The target is a Complex 1 LYR protein domain-containing protein from Opisthokonta, or possibly one domain of it. Its site is a mostly helical surface with both nonpolar and charged side chains.

Target sequence: MSDHRRRVLDLYKRLQYMGREYPGGPDKFRQRCYNAFKRQSTETDPEKIEKAIGLGEYVVKEIEALYSLRKYRAMKRRYYDEK

The starting design is a helical minibinder of 87 residues: MSKEEQFKEEYSYYEKGIEIVKRLFEAAGKEDEEDVKNYFRKAKDYKKQFEEAKTDEEYKKVLKLLEELDKEIIDLLFKLLSILFDN

Predicted structure:
């Protein structure tokens, strides 16, 4: 129980940080996150809860890798433009 | 450090982003979604255009298309998260 709650809070924080670039705007992103995590808080089957959290963690990890790629690409483009 | 080498390096970073999307949707079993298939159709077309580019202007045009395609990734990933949490 507390392990699932801690992981959900971590996912929520990481998603809110990434939502700054959401095309629908940060308010719509926050609402989608709230609705999704609210449903998880009412789910009682531990196997379904674990599966959803695990997949969410995998997706968030890869989104973070994407942001790193974007940052690195922007840095390299700036470097070449300054030459 | 040639201009062509610079274009190919930038392309490789877009290619890594495309691979991230592929891995995520395959792992979730959602690669058959229509907008996901459309995304990969564009990625394949832009790869072909990049391989056929010969002038700086041709390279820049394709890289701009890839930049716009990269923006679609965020919407696709939030769609995936919505599917995971909306059940």
């Amino acid at each position: 129980m507390s392990d699932h709650r801690r992981r959900v809070l971590d996912l929520y924080k990481r998603l809110q940080y990434m939502g700054r670039e959401y095309p629908g705007g940060p308010d719509k992103f926050r609402q989608r996150c709230y609705n999704a995590f609210k449903r998880q808080s009412t789910e009682t089957d531990p196997e379904k809860i674990e599966k959803a959290i695990g997949l969410g963690e995998y997706v968030v990890k890869e989104i973070e890798a994407l942001y790193s790629l974007r940052k690195y690409r922007a840095m390299k483009r700036r470097y070449y433009d300054e030459k | 450090m040639s201009k062509e080498e610079q274009f190919k390096e930038e392309y490789s970073y877009y290619e890594k982003g495309i691979e991230i999307v592929k891995r995520l949707f395959e792992a979730a079993g959602k690669e058959d979604e229509e907008d996901v298939k459309n995304y990969f159709r564009k990625a394949k077309d832009y790869k072909k255009q990049f391989e056929e580019a010969k002038t700086d202007e041709e390279y820049k045009k394709v890289l701009k298309l890839l930049e716009e395609l990269d923006k679609e990734i965020i919407d696709l990933l939030f769609k995936l998260l919505s599917i995971l949490f909306d059940n």

All structures and effects on binding here are computed, not measured. Each variant is made from the baseline, the best design so far, and replaces it only if predicted to bind better.

The binder's M1, in a loop, only grazes target Y80. How would binding shift with M1D?

It would probably not shift. D1 finds no steady partner, and binder L80 loses contact with target V59. The methionine seems to contribute little.

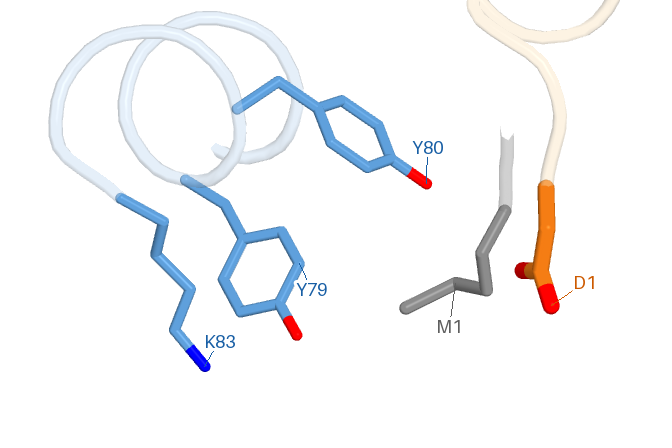
M1D near target Y79, Y80 and K83, with the old side chain gray, the new one orange and target residues blue. In every panel, a dashed line is a polar contact in that particular model; a bond that most other predictions lack is treated as absent in the text.

In binder helix 1, E9 forms a salt bridge with target K76 and lies against Y80, hydrogen bonding to it. Will the target be bound less tightly after E9K?

No, about equally tightly, by prediction. K9 gives up those contacts and brings a like charge near target K76, which suggests they are dispensable.

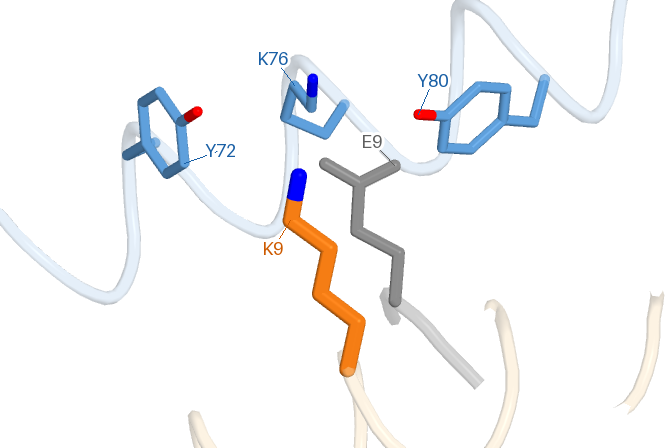
E9K with target Y72, K76 and Y80.

F85, in binder helix 3, rests against target F37, Q40 and G56. Is binding impaired by F85V?

No, predicted binding is preserved. V85 meets target A36 and makes backbone hydrogen bonds to R39 and Q40, perhaps offsetting the loss of the ring.

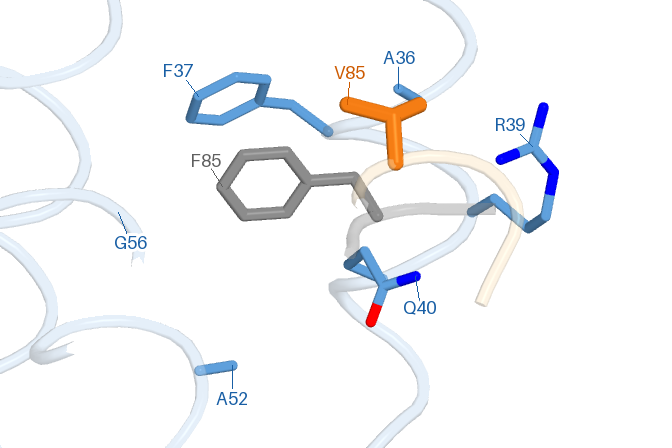
F85V among target A36, F37, R39, Q40 and G56.

Binder D75, in helix 3, scarcely reaches target Y22. What outcome would you anticipate from D75W?

Essentially no change in modelled binding. W75 lies against target Y22 and P23, but this added contact apparently brings little net benefit.

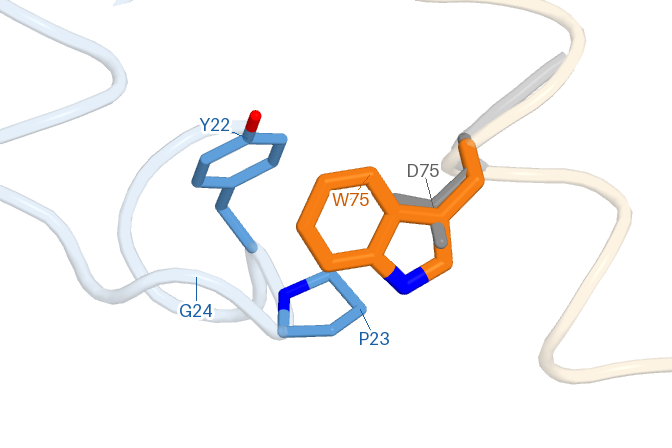
D75W beside target Y22, P23 and G24.

L84, in binder helix 3, leans on target L55. How does L84E change binding?

It leaves computed binding about as it is. E84 holds no steady contact, so the leucine's packing is probably a modest contribution.

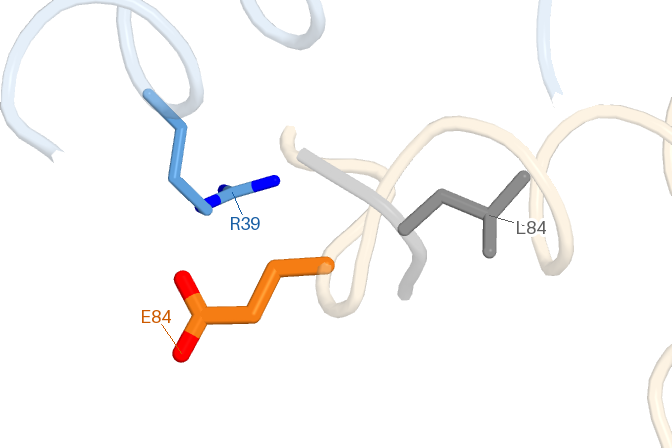
L84E with target R39, the old binder overlaid on the new pose.

Binder Y13, in helix 1, touches target Y72 and R73, while binder F78, in helix 3, meets target F29. Does the binder bind better with Y13E/F78Y?

No, it is predicted to bind worse. The complex is too uncertain to read contacts from. Losing a ring at 13 or adding a hydroxyl at 78 could each be costly, and this variant cannot separate them.

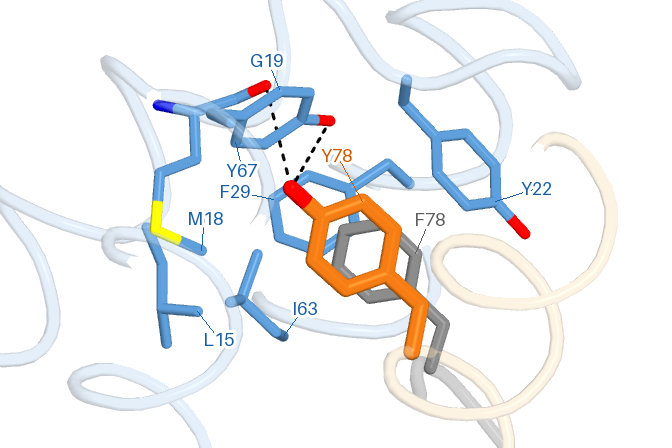
F78Y among target L15, Y22, F29, I63 and Y67.

E10, in binder helix 1, lies against target R73 and forms a salt bridge with R77. How would binding shift with E10K?

It would likely weaken greatly. No reliable arrangement of the two proteins emerges, but repulsion between the lysine and the two arginines is a plausible cause.

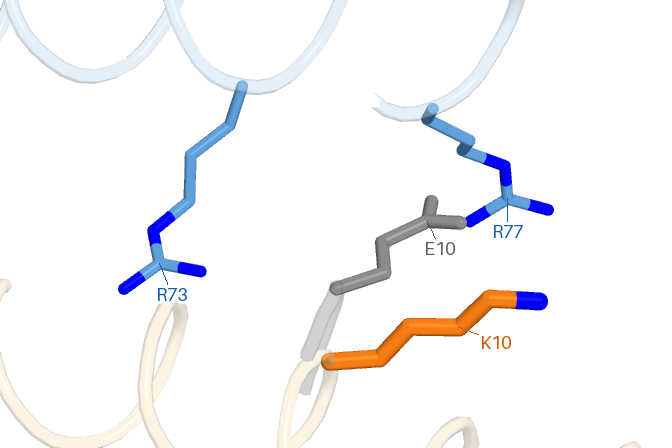
E10K with target R73 and R77.

Binder L24, in helix 1, nestles against target Y58, V59 and E62. Will the target be bound less tightly after L24Y?

Yes, less tightly, according to the prediction. The binder cannot be placed with confidence, so the new contacts are unknown. Tyrosine may be too bulky for this space.

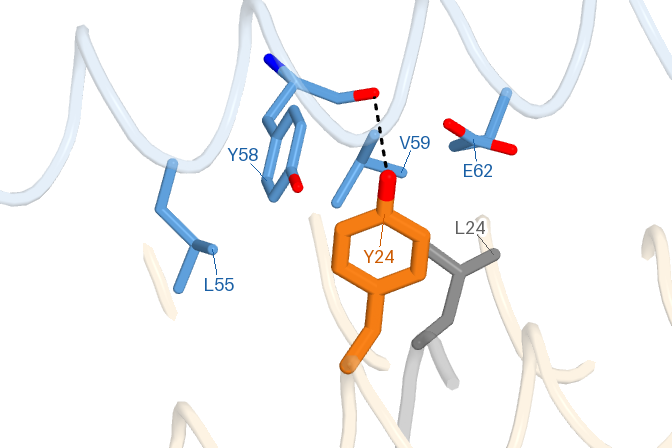
L24Y among target L55, Y58, V59 and E62.

Y14, in binder helix 1, rests on target R73 and hydrogen bonds to it. Is binding impaired by Y14E?

Yes, predicted binding is impaired, and the bound geometry is uncertain. Although glutamate could pair with arginine, the ring probably offers a broad surface that charge alone cannot replace.

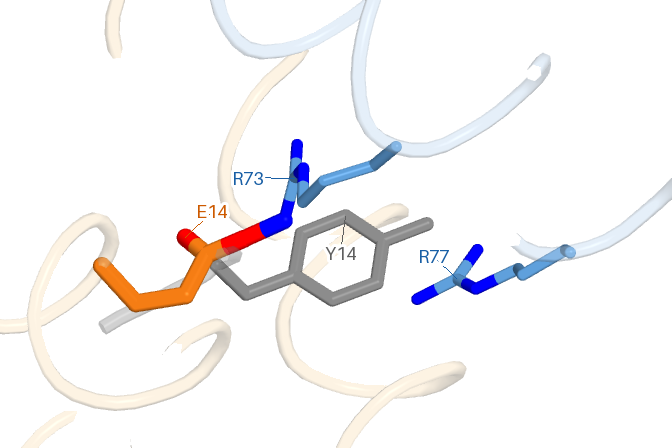
Y14E beside target R73 and R77.

The baseline still has L84 against target L55. If you tried L84I, what would you anticipate?

An improvement in predicted binding, and L84I joins the baseline. I84 keeps target L55 and also reaches A52. Since glutamate here makes little difference, the gain seems to come from a fit that isoleucine's branching allows and leucine's does not.

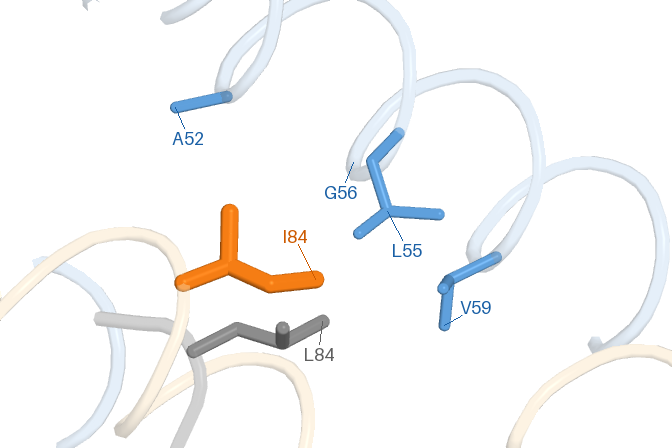
L84I with target A52, L55, G56 and V59.

In this baseline, binder F85 sits among target L11, F37, I53 and G56. What does F85H do to binding?

It erodes modelled binding. H85 lies against target R39 and Q40 instead, and binder I84 loses target A52. Given that valine is tolerated in the earlier baseline, histidine's polarity is a likelier problem than its smaller size.

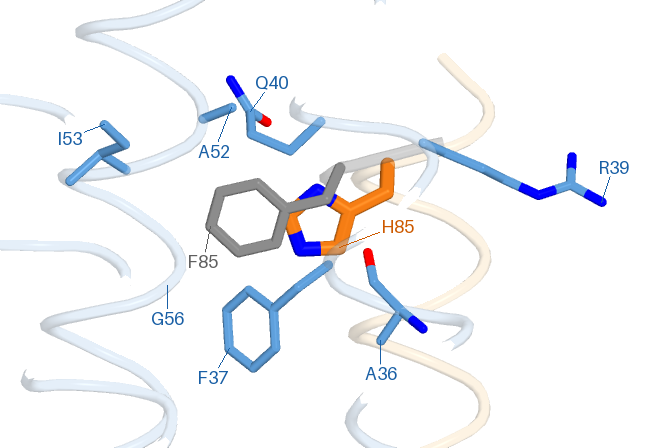
F85H among target F37, R39, Q40, I53 and G56.

Binder E10 touches target R73 and pairs with R77, while binder A28, also in helix 1, just brushes target L55. Does the binder bind better with E10D/A28Y?

No, worse binding is expected. D10 forms salt bridges with both arginines and Y28 meets target L55, but binder D70 loses its bridge to target R73, and binder Q6 and Y13 lose target Y80 and Y72, respectively. Either the shorter acid or the larger ring might shift helix 1.

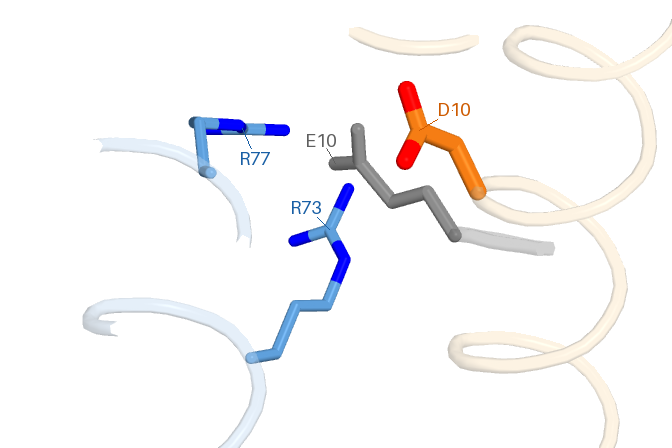
E10D with target R73 and R77.

S82, in binder helix 3, makes only glancing contact with target A36. How would binding shift with S82L?

It would probably stay about the same. L82 settles against target R32, and binder F85 adds target Q40 and A52. These contacts do not explain the lack of gain.

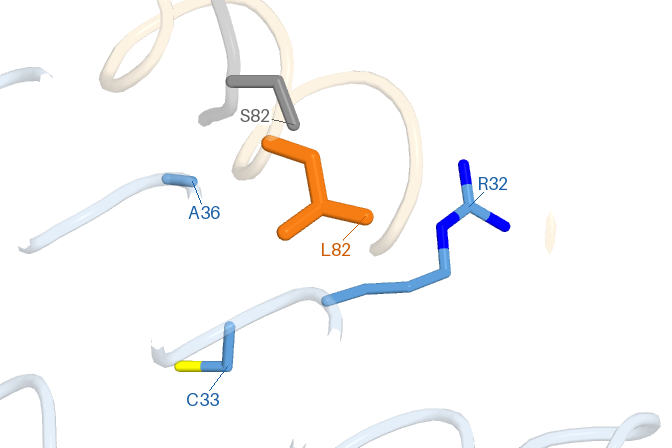
S82L near target R32, C33 and A36.

Binder L24 remains beside target Y58, V59 and E62. Will the target be bound less tightly after L24I?

No, it is predicted to be bound more tightly, and L24I is carried forward. I24 touches only target E62, and binder V21 gains target L66, while binder R23, I73 and I74 each lose a contact. The contacts do not account for the gain, though a compact side chain may suit a place that disfavors tyrosine.

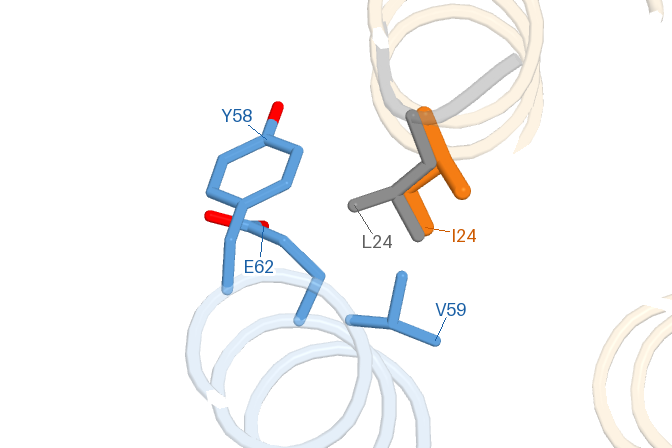
L24I with target Y58, V59 and E62.

D86, at the end of binder helix 3, lies against target R39 in a salt bridge. Is binding impaired by D86N?

Not at all; predicted binding is enhanced, and D86N enters the baseline. N86 still touches target R39 and hydrogen bonds to the backbone of A36 and R39. Unlike aspartate, asparagine can donate hydrogen bonds, which probably outweighs the lost charge pair.

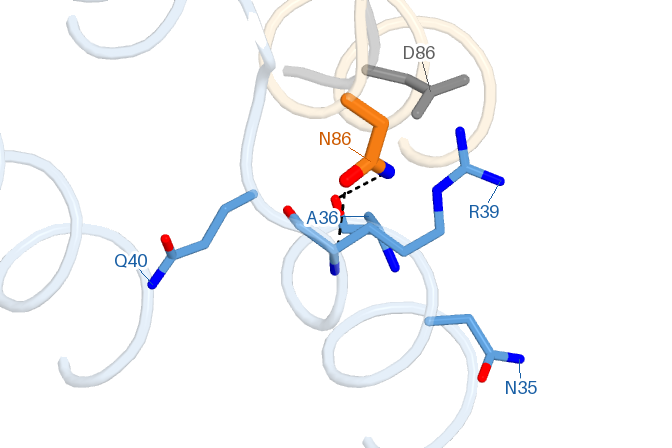
D86N beside target N35, A36, R39 and Q40.

Binder E67, in helix 3, forms a salt bridge with target R77. What would you anticipate from E67R?

Essentially no change in computed binding. R67 puts a like charge near target R77, yet a long, flexible side chain may accommodate that. This pairing seems less important than the one made by binder E10.

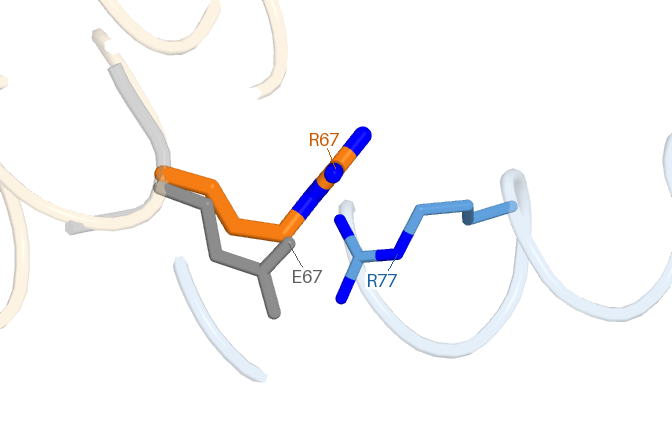
E67R with target R77.

In binder helix 3, I73 now only skims target L66, and binder I74 rests on target Y22 and F29. How does I73A/I74D change binding?

It boosts predicted binding, and both substitutions are kept. A73 hardly reaches target R70, whereas D74 forms a salt bridge with it and hydrogen bonds to target Y22 and Y67. Binder R23 also regains its bridge to target E62. The polar network is a plausible cause, but this variant alone cannot divide the credit.

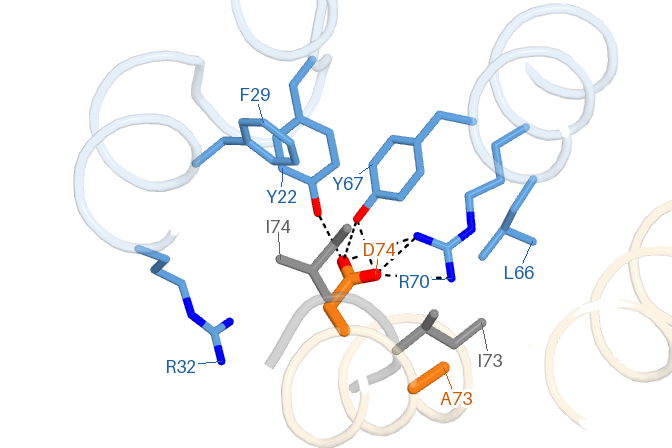
I73A/I74D among target Y22, F29, L66, Y67 and R70.

Binder D74 now links target Y22, Y67 and R70. Does the binder bind better with D74L?

No, modelled binding is worse, so D74 stays. L74 lies against target Y22 and F29, much as isoleucine does, and binder D70 loses its packing and backbone hydrogen bond with target R70. This supports a preference for aspartate's polar bonds at 74, while the contribution of I73A remains unknown.

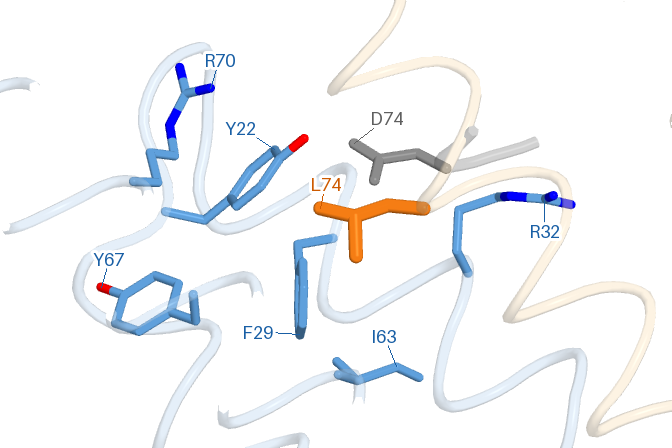
D74L among target Y22, F29, Y67 and R70.

The best design overall carries L24I/I73A/I74D/L84I/D86N and is predicted to bind far better than the start, with a confidently modelled interface.

Its sequence is: MSKEEQFKEEYSYYEKGIEIVKRIFEAAGKEDEEDVKNYFRKAKDYKKQFEEAKTDEEYKKVLKLLEELDKEADDLLFKLLSIIFNN

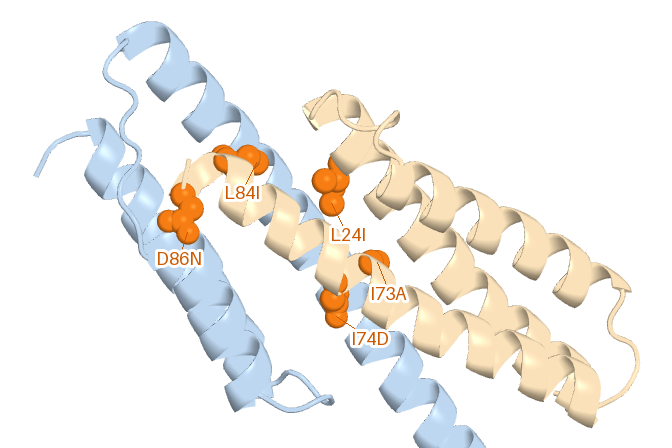
The final complex, with the target pale blue, the binder pale orange and side chains that differ from the start as orange spheres.

The predictions favor a binder that lays two helices across this site and matches each patch's chemistry. Facing target R73 and R77, they favor glutamate at binder position 10 and tyrosine at 14. Facing target Y22, Y67 and R70, they favor aspartate at 74, with binder D70 bridging to target R70 and R73 nearby.

Along the nonpolar stretch, isoleucine is preferred at binder positions 24 and 84, and a nonpolar side chain at 85. Binder L77, F78, L80 and L81 also line this surface, though none is varied alone. At binder position 86, the preference is for an amide that can hydrogen bond to the target's backbone.

Binder positions 1, 9, 67, 75 and 82 tolerate the substitutions tried, even charge reversals at 9 and 67. What the predictions disfavor most is a positive charge at 10. They also count against an acid in place of the ring at 14, a bulky ring at 24, leucine at 74 and histidine at 85.